# Mutating a nanobody against a DUF3107 domain-containing protein

Target, a DUF3107 domain-containing protein from Actinomycetota: MRREVSIGFSGGQVLSARMDEDALRTLTGALGGQGWHEVTLEDGAVRLRLDEVVYVRVDASAHRVGFG

Starting nanobody, numbered sequentially along its chain: EVQLVESGGGLVQPGGSLRLSCAASGFAISSYYMSWVRQAPGKGLEWIGRINVDGTTAYNPSLESLVTISRDNSKNTLYLQMNSLRAEDTATYYCARLILIIDGDDVEEYYAVWGQGTTVTVSS

Predicted structure:
């Protein structure tokens, strides 16, 4: 299952992405840490600085509604 | 290095007021969510309130009339003003840098960086 996620950073930047629940769980488990963390996205990967994350916003997943 | 240092605690009489300070270094407090929490002797942690990145605040409803959280970004310092102090306000007070997890109306606070605390004793 994939979730719509927005990750906000201390400089005001926002990363918007779709992530599966395992990737989201891995990210939220690493929050509060420091350094680079690799995040698996639908289309690839991105490395982000954990110590610069200020929020993670998760949209509720649709009840298995497909998008096109 | 990232640090938070609380100060301003001490002995105060019932009905009195006190302002606690939390000096931050290694990061700009204006860029993060910040919180005050306290721990009374023999009790668990009690949330006091939070100041958001945009400067708005949220408070524990049971304390809202007694406390005010503010910050001075030029001094990189967070403040907690406490009024009408009572014996039950005796506690160690901590500031914390947060990460928020937002899912609809639900907000969870993850405490990324903590201070060592400052102790307030309310006694006649």
């Amino acid at each position: 299952m994939r979730r719509e996620v927005s990750i906000g950073f201390s400089g005001g930047q926002v990363l918007s992405a779709r992530m599966d629940e395992d990737a989201l769980r891995t990210l939220t488990g690493a929050l509060g840490g420091q350094g680079w963390h690799e995040v698996t996205l639908e289309d690839g990967a991105v490395r982000l600085r954990l110590d610069e994350v200020v929020y993670v916003r998760v949209d509720a997943s649709a009840h298995r509604v497909g998008f096109g | 290095e990232v640090q938070l240092v609380e100060s301003g605690g001490g002995l105060v009489q019932p009905g009195g007021s006190l302002r606690l300070s939390c000096a931050a270094s290694g990061f700009a407090i204006s860029s993060y969510y910040m919180s005050w929490v306290r721990q009374a002797p023999g009790k668990g942690l009690e949330w006091i309130g939070r100041i958001n990145v945009d400067g708005t605040t949220a408070y524990n409803p049971s304390l809202e009339s007694l406390v005010t959280i503010s910050r001075d970004n030029s001094k990189n310092t967070l403040y907690l003003q406490m009024n009408s102090l009572r014996a039950e306000d005796t506690a160690t007070y901590y500031c914390a840098r947060l990460i928020l997890i937002i899912d609809g109306d639900d907000v969870e606070e993850y405490y990324a960086v903590w201070g060592q605390g400052t102790t307030v004793t309310v006694s006649s």

Every structure and binding outcome here is computed rather than measured.

## Round 1: Tyr32His

Which direction does predicted affinity move with Tyr32His? Nowhere; it stays about level. In the binder's CDR1, Tyr32 rests against target Ser10 and Val54 and hydrogen-bonds to the backbone of Asp51. Histidine keeps only the Ser10 contact, but binder Ile101 and Asp103 now reach target Thr28 and Val58, respectively, which may compensate. The starting design remains the running best.

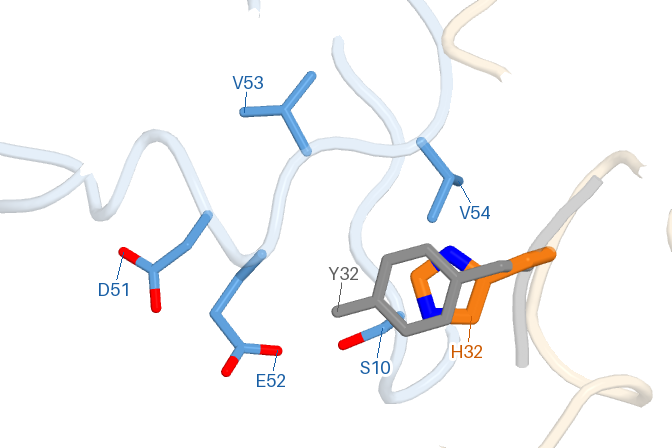
Tyr32His, with the old side chain gray, the new one orange, and target residues including Ser10, Asp51 and Val54 blue. In every panel, a dashed line is a polar contact in that particular model; only those that persist from model to model count as bonds in the text.

## Round 2: Ile99Leu

Verdict on Ile99Leu? Detrimental to predicted binding. Ile99, in the binder's CDR3, lies against target Leu31, and with leucine the complex cannot be modelled reliably. The two side chains are similarly hydrophobic, so shape probably matters: isoleucine branches at its beta carbon, which favors an extended backbone.

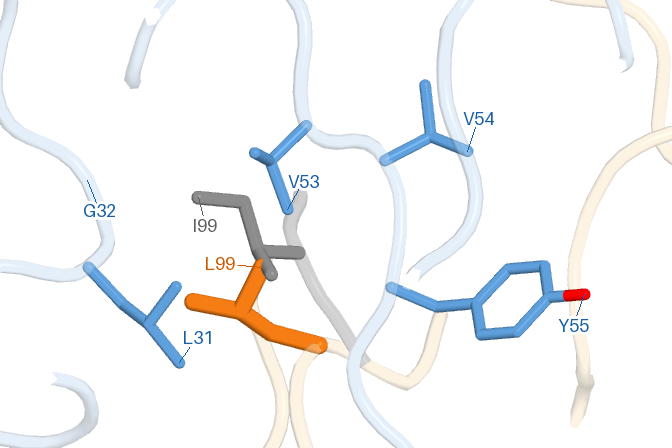
Ile99Leu beside target Leu31, Val53 and Val54.

## Round 3: Val53Ile + Leu100Gln

How does Val53Ile + Leu100Gln alter the way the binder recognizes the target? Predicted recognition worsens. The binder's Val53, in CDR2, has no consistent target contact, whereas Leu100 pairs its backbone with target strand residues Val54 and Val56. The variant's placement is uncertain. Position 100 seems the likelier cause, though this round cannot separate the mutations.

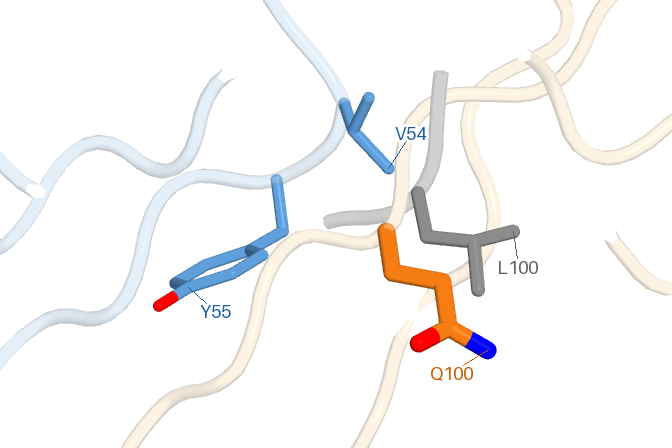
Leu100Gln beside target Val54 and Tyr55.

## Round 4: Leu100Phe + Gly104Asn

Consider Leu100Phe + Gly104Asn. Does it raise, lower, or preserve predicted binding? Lowers it. Binder Leu100 pairs with the target strand and Gly104 grazes target Val58, but the variant finds no dependable fit. A bulky ring or the loss of glycine's flexibility could each disturb CDR3.

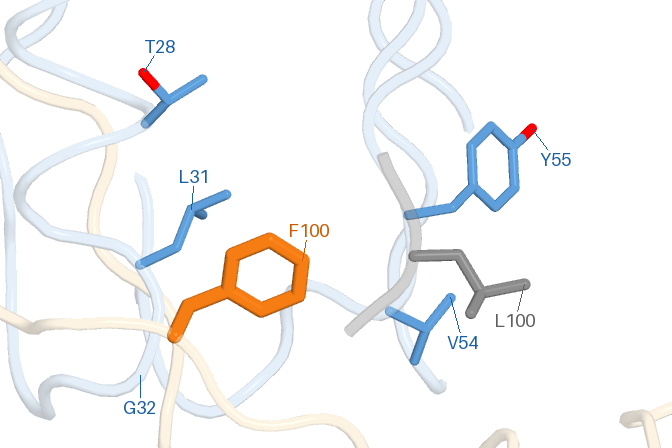
Leu100Phe laid onto the earlier design's pose, with target Leu31, Val54 and Tyr55.

## Round 5: Tyr110Leu

Which direction does predicted affinity move with Tyr110Leu? Sharply upward. In CDR3, Tyr110 has no lasting contact with the target. Leucine settles against target Leu31, and binder Ile99 gains a contact with target Val53. The smaller aliphatic side chain appears to complete a hydrophobic cluster around Leu31, shielding it from water. This variant becomes the running best.

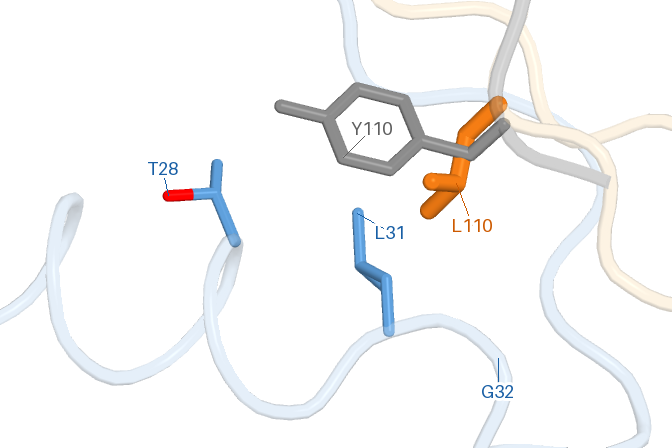
Tyr110Leu beside target Thr28, Leu31 and Gly32.

## Round 6: Asp103Gly + Leu110Gln

Verdict on Asp103Gly + Leu110Gln? Highly detrimental to predicted binding. Binder Asp103 forms a salt bridge with target Arg3, and Leu110 covers target Leu31. The variant cannot be placed with confidence. Glycine removes the charge and glutamine brings a polar amide to a hydrophobic patch, so either may be responsible.

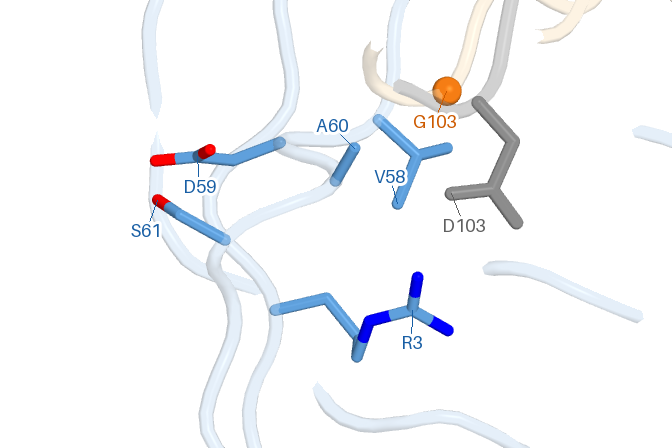
Asp103Gly beside target Arg3, Val58 and Ser61.

## Round 7: Tyr32Ile + Ile102Val

How does Tyr32Ile + Ile102Val alter recognition of the target? It is predicted to worsen greatly. Binder Tyr32 contacts target Ser10, Asp51 and Val54, while Ile102 pairs its backbone with target Val56 and Val58 and leans on Arg57. No reliable arrangement emerges for the variant. Both side chains shrink, so lost packing is plausible at either site.

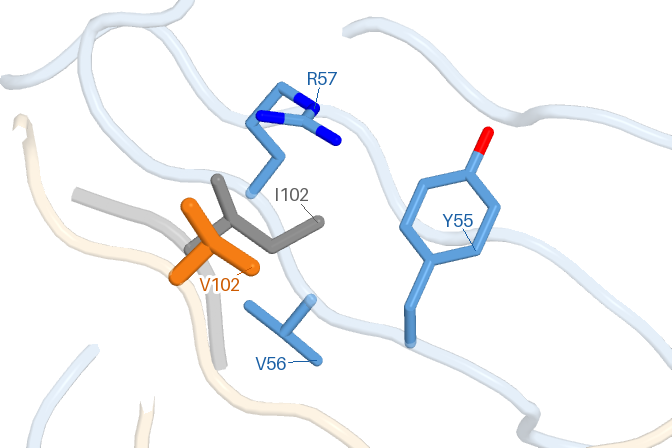
Ile102Val beside target Tyr55, Val56 and Arg57.

## Round 8: Ser31Thr + Ile102Lys

Consider Ser31Thr + Ile102Lys. Does it raise, lower, or preserve predicted binding? Lowers it steeply. Binder Ser31 touches target Ser10, Ile102 lies along target Arg57, and their replacements' contacts are uncertain. Lysine beside arginine could bring charge repulsion, although threonine's added methyl group may also contribute.

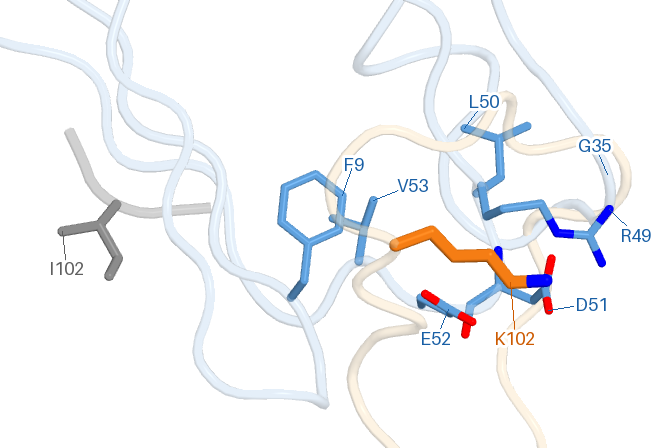
Ile102Lys laid onto the earlier design's pose, with target Arg49, Asp51 and Glu52.

## Round 9: Tyr32His + Gly104Leu

Which direction does predicted affinity move with Tyr32His + Gly104Leu? Far downward. In the running best, Tyr32 meets target Ser10, Asp51 and Val54, and Gly104 hydrogen-bonds backbone to backbone with target Val58. The variant has no trustworthy placement. Histidine is tolerated in the starting design, so suspicion falls on leucine crowding or stiffening the loop, without proof.

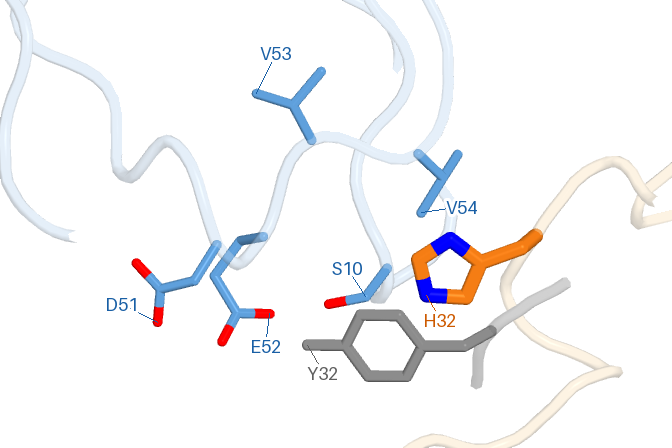
Tyr32His beside target Ser10, Asp51 and Val54.

## Round 10: Arg97Trp + Asp103Phe

Verdict on Arg97Trp + Asp103Phe? Severely detrimental in the prediction. In CDR3, Arg97 brushes target Asp51, and Asp103 bridges to target Arg3. Large aromatic groups replace charges that complement the target, and the modelled complex becomes unreliable. Lost attraction or added bulk at either position could explain this.

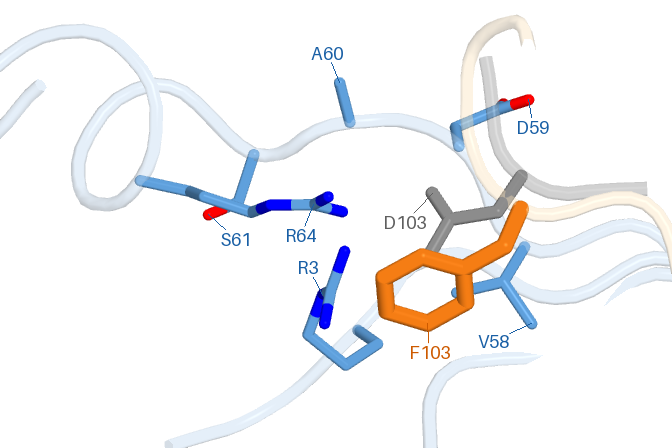
Asp103Phe beside target Arg3, Val58 and Arg64.

## Round 11: Tyr32Thr

How does Tyr32Thr alter the way the binder recognizes the target? Modelled recognition worsens. Tyrosine spans target Ser10 and Val54 and hydrogen-bonds to the Asp51 backbone, whereas threonine only skims Val54. Taken with histidine's neutral result in round 1, this suggests that an aromatic ring supplies useful reach and surface.

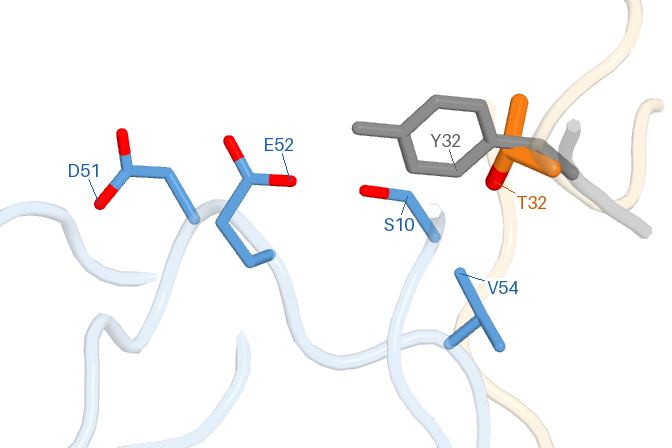
Tyr32Thr beside target Ser10, Asp51 and Val54.

## Round 12: Ser31Lys + Asp103Glu

Consider Ser31Lys + Asp103Glu. Does it raise, lower, or preserve predicted binding? Raises it. Lysine touches target Ser10 as serine does, and glutamate keeps the salt bridge to target Arg3. Longer side chains may reach these partners more comfortably, but the unchanged contacts do not explain the gain. Both mutations join Leu110 in the running best.

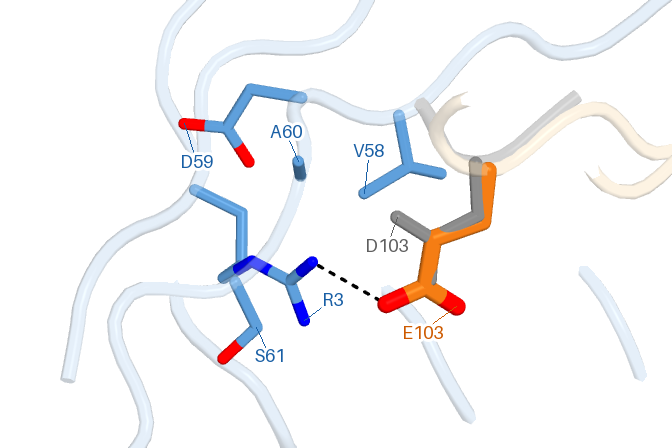
Asp103Glu beside target Arg3, Val58 and Ser61.

## Round 13: Tyr32His + Ile99Leu

Which direction does predicted affinity move with Tyr32His + Ile99Leu? Steeply downward. Histidine retains target Val54 but loses tyrosine's hydrogen bonds to Ser10 and the Asp51 backbone, along with the Ser10 packing. Leucine keeps target Leu31 and Val53 and adds Val54. Despite that addition, leucine is unfavorable alone in round 2, so both mutations may contribute.

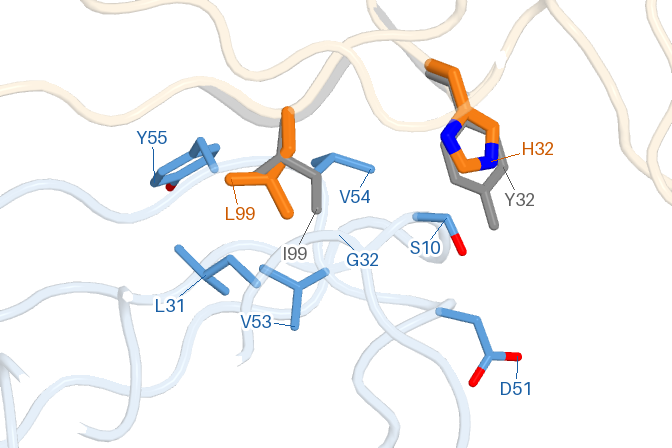
Tyr32His + Ile99Leu with target Ser10, Leu31, Asp51 and Val54.

## Round 14: Ile102Thr + Glu103Asn

Verdict on Ile102Thr + Glu103Asn? Strongly detrimental to computed binding. The binder shifts on the target. Threonine preserves the backbone pairing with target Val56 and Val58 but loses the Arg57 packing. Asparagine touches target Val58 and trades the Arg3 salt bridge for a hydrogen bond. Backbone pairing apparently cannot make up for these side-chain changes.

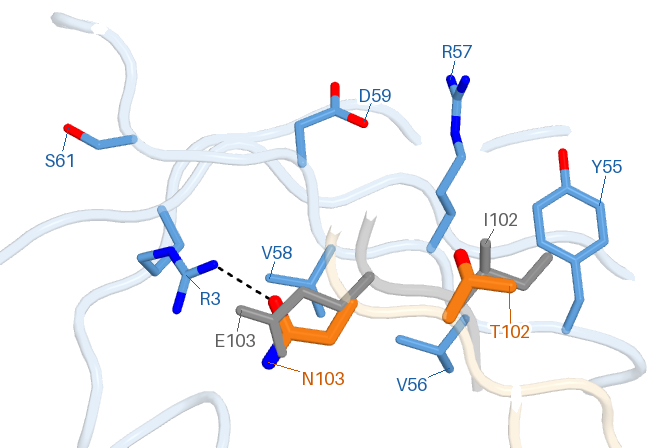
Ile102Thr + Glu103Asn with target Arg3, Val56, Arg57 and Val58.

## Round 15: Leu100Gln

How does Leu100Gln alter recognition of the target? Predicted recognition becomes much worse. Binder Leu100 hydrogen-bonds through its backbone to target Val54 and Val56. Glutamine could in principle do likewise, yet it gives no convincing complex. The side chain therefore seems to matter, perhaps because leucine suits the strand's hydrophobic surface.

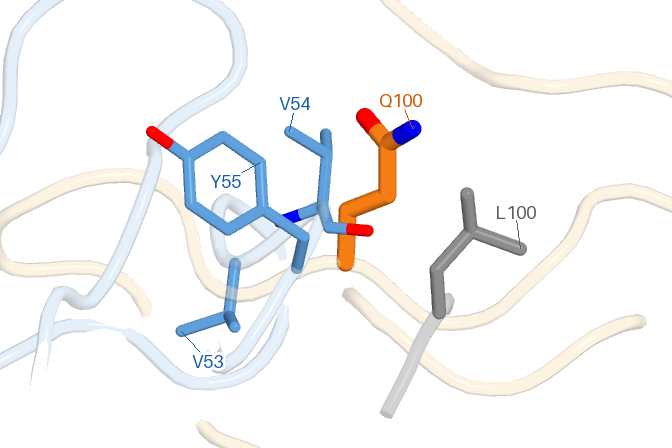
Leu100Gln laid onto the earlier design's pose, with target Val53, Val54 and Tyr55.

## Round 16: Lys31Arg + Leu100Phe

Consider Lys31Arg + Leu100Phe. Does it raise, lower, or preserve predicted binding? Lowers it greatly. Arginine still touches target Ser10, and phenylalanine still pairs with target Val54 and Val56, so the contacts leave the drop unexplained. Phenylalanine also features in round 4, hinting at a poor fit, but it is never tested alone.

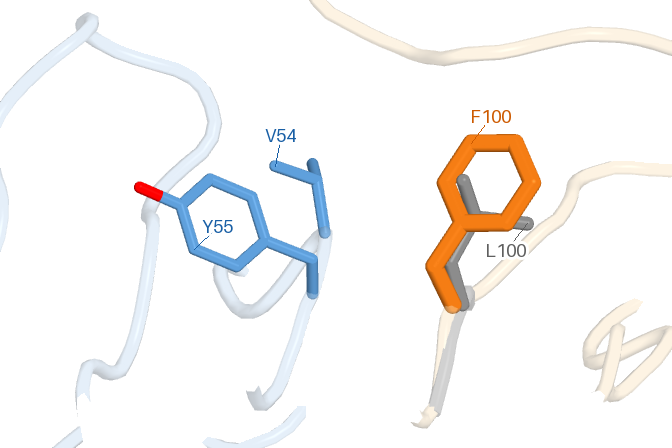
Leu100Phe beside target Val54 and Tyr55.

## Round 17: Leu98Val + Ile99Val

Which direction does predicted affinity move with Leu98Val + Ile99Val? Upward. Binder position 98 only grazes target Val54 before and after. Val99 keeps target Leu31 but gives up Val53, while binder Ala112 gains a contact with target Gly32. Compact, beta-branched valines may help CDR3 settle, though neither can be credited separately. Both enter the running best.

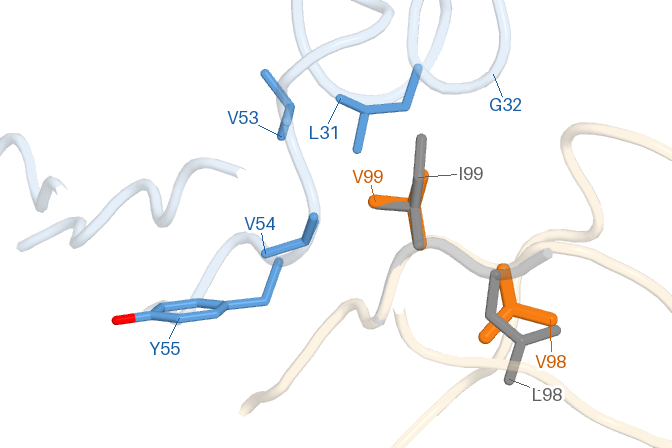
Leu98Val + Ile99Val with target Leu31, Gly32, Val53 and Val54.

## The design with Ser31Lys + Leu98Val + Ile99Val + Asp103Glu + Tyr110Leu

The round 17 variant is the best overall, with a confidently modelled interface and far better predicted binding than the start.

Its sequence: EVQLVESGGGLVQPGGSLRLSCAASGFAISKYYMSWVRQAPGKGLEWIGRINVDGTTAYNPSLESLVTISRDNSKNTLYLQMNSLRAEDTATYYCARVVLIIEGDDVEELYAVWGQGTTVTVSS

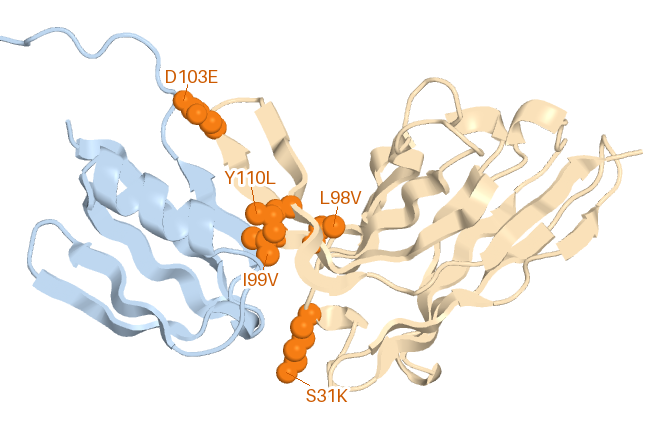
The whole final complex, with the target pale blue, the binder pale orange, and side chains that differ from the start as orange spheres.

## What this target wants from a binder

The predictions favor a CDR3 that runs alongside the target strand from Val54 to Val58, paired through the backbones of binder positions 100 and 102. Leucine at 100 and isoleucine at 102 are preferred, resting on target Tyr55 and Arg57 in the final model. Binder position 103 does best with an acidic side chain facing target Arg3.

Around target Leu31, the predictions favor aliphatic binder residues: a beta-branched one at 99, the unvaried Ile101, and especially leucine at 110. In CDR1 they favor Tyr32, which reaches target Ser10, Asp51 and Val54.

On single-mutation evidence, the binder residues to avoid are threonine at 32, leucine at 99, glutamine at 100 and tyrosine at 110. With less certainty, paired mutations also argue against phenylalanine at 100, smaller or polar residues at 102, losing the charge at 103, and replacing Gly104.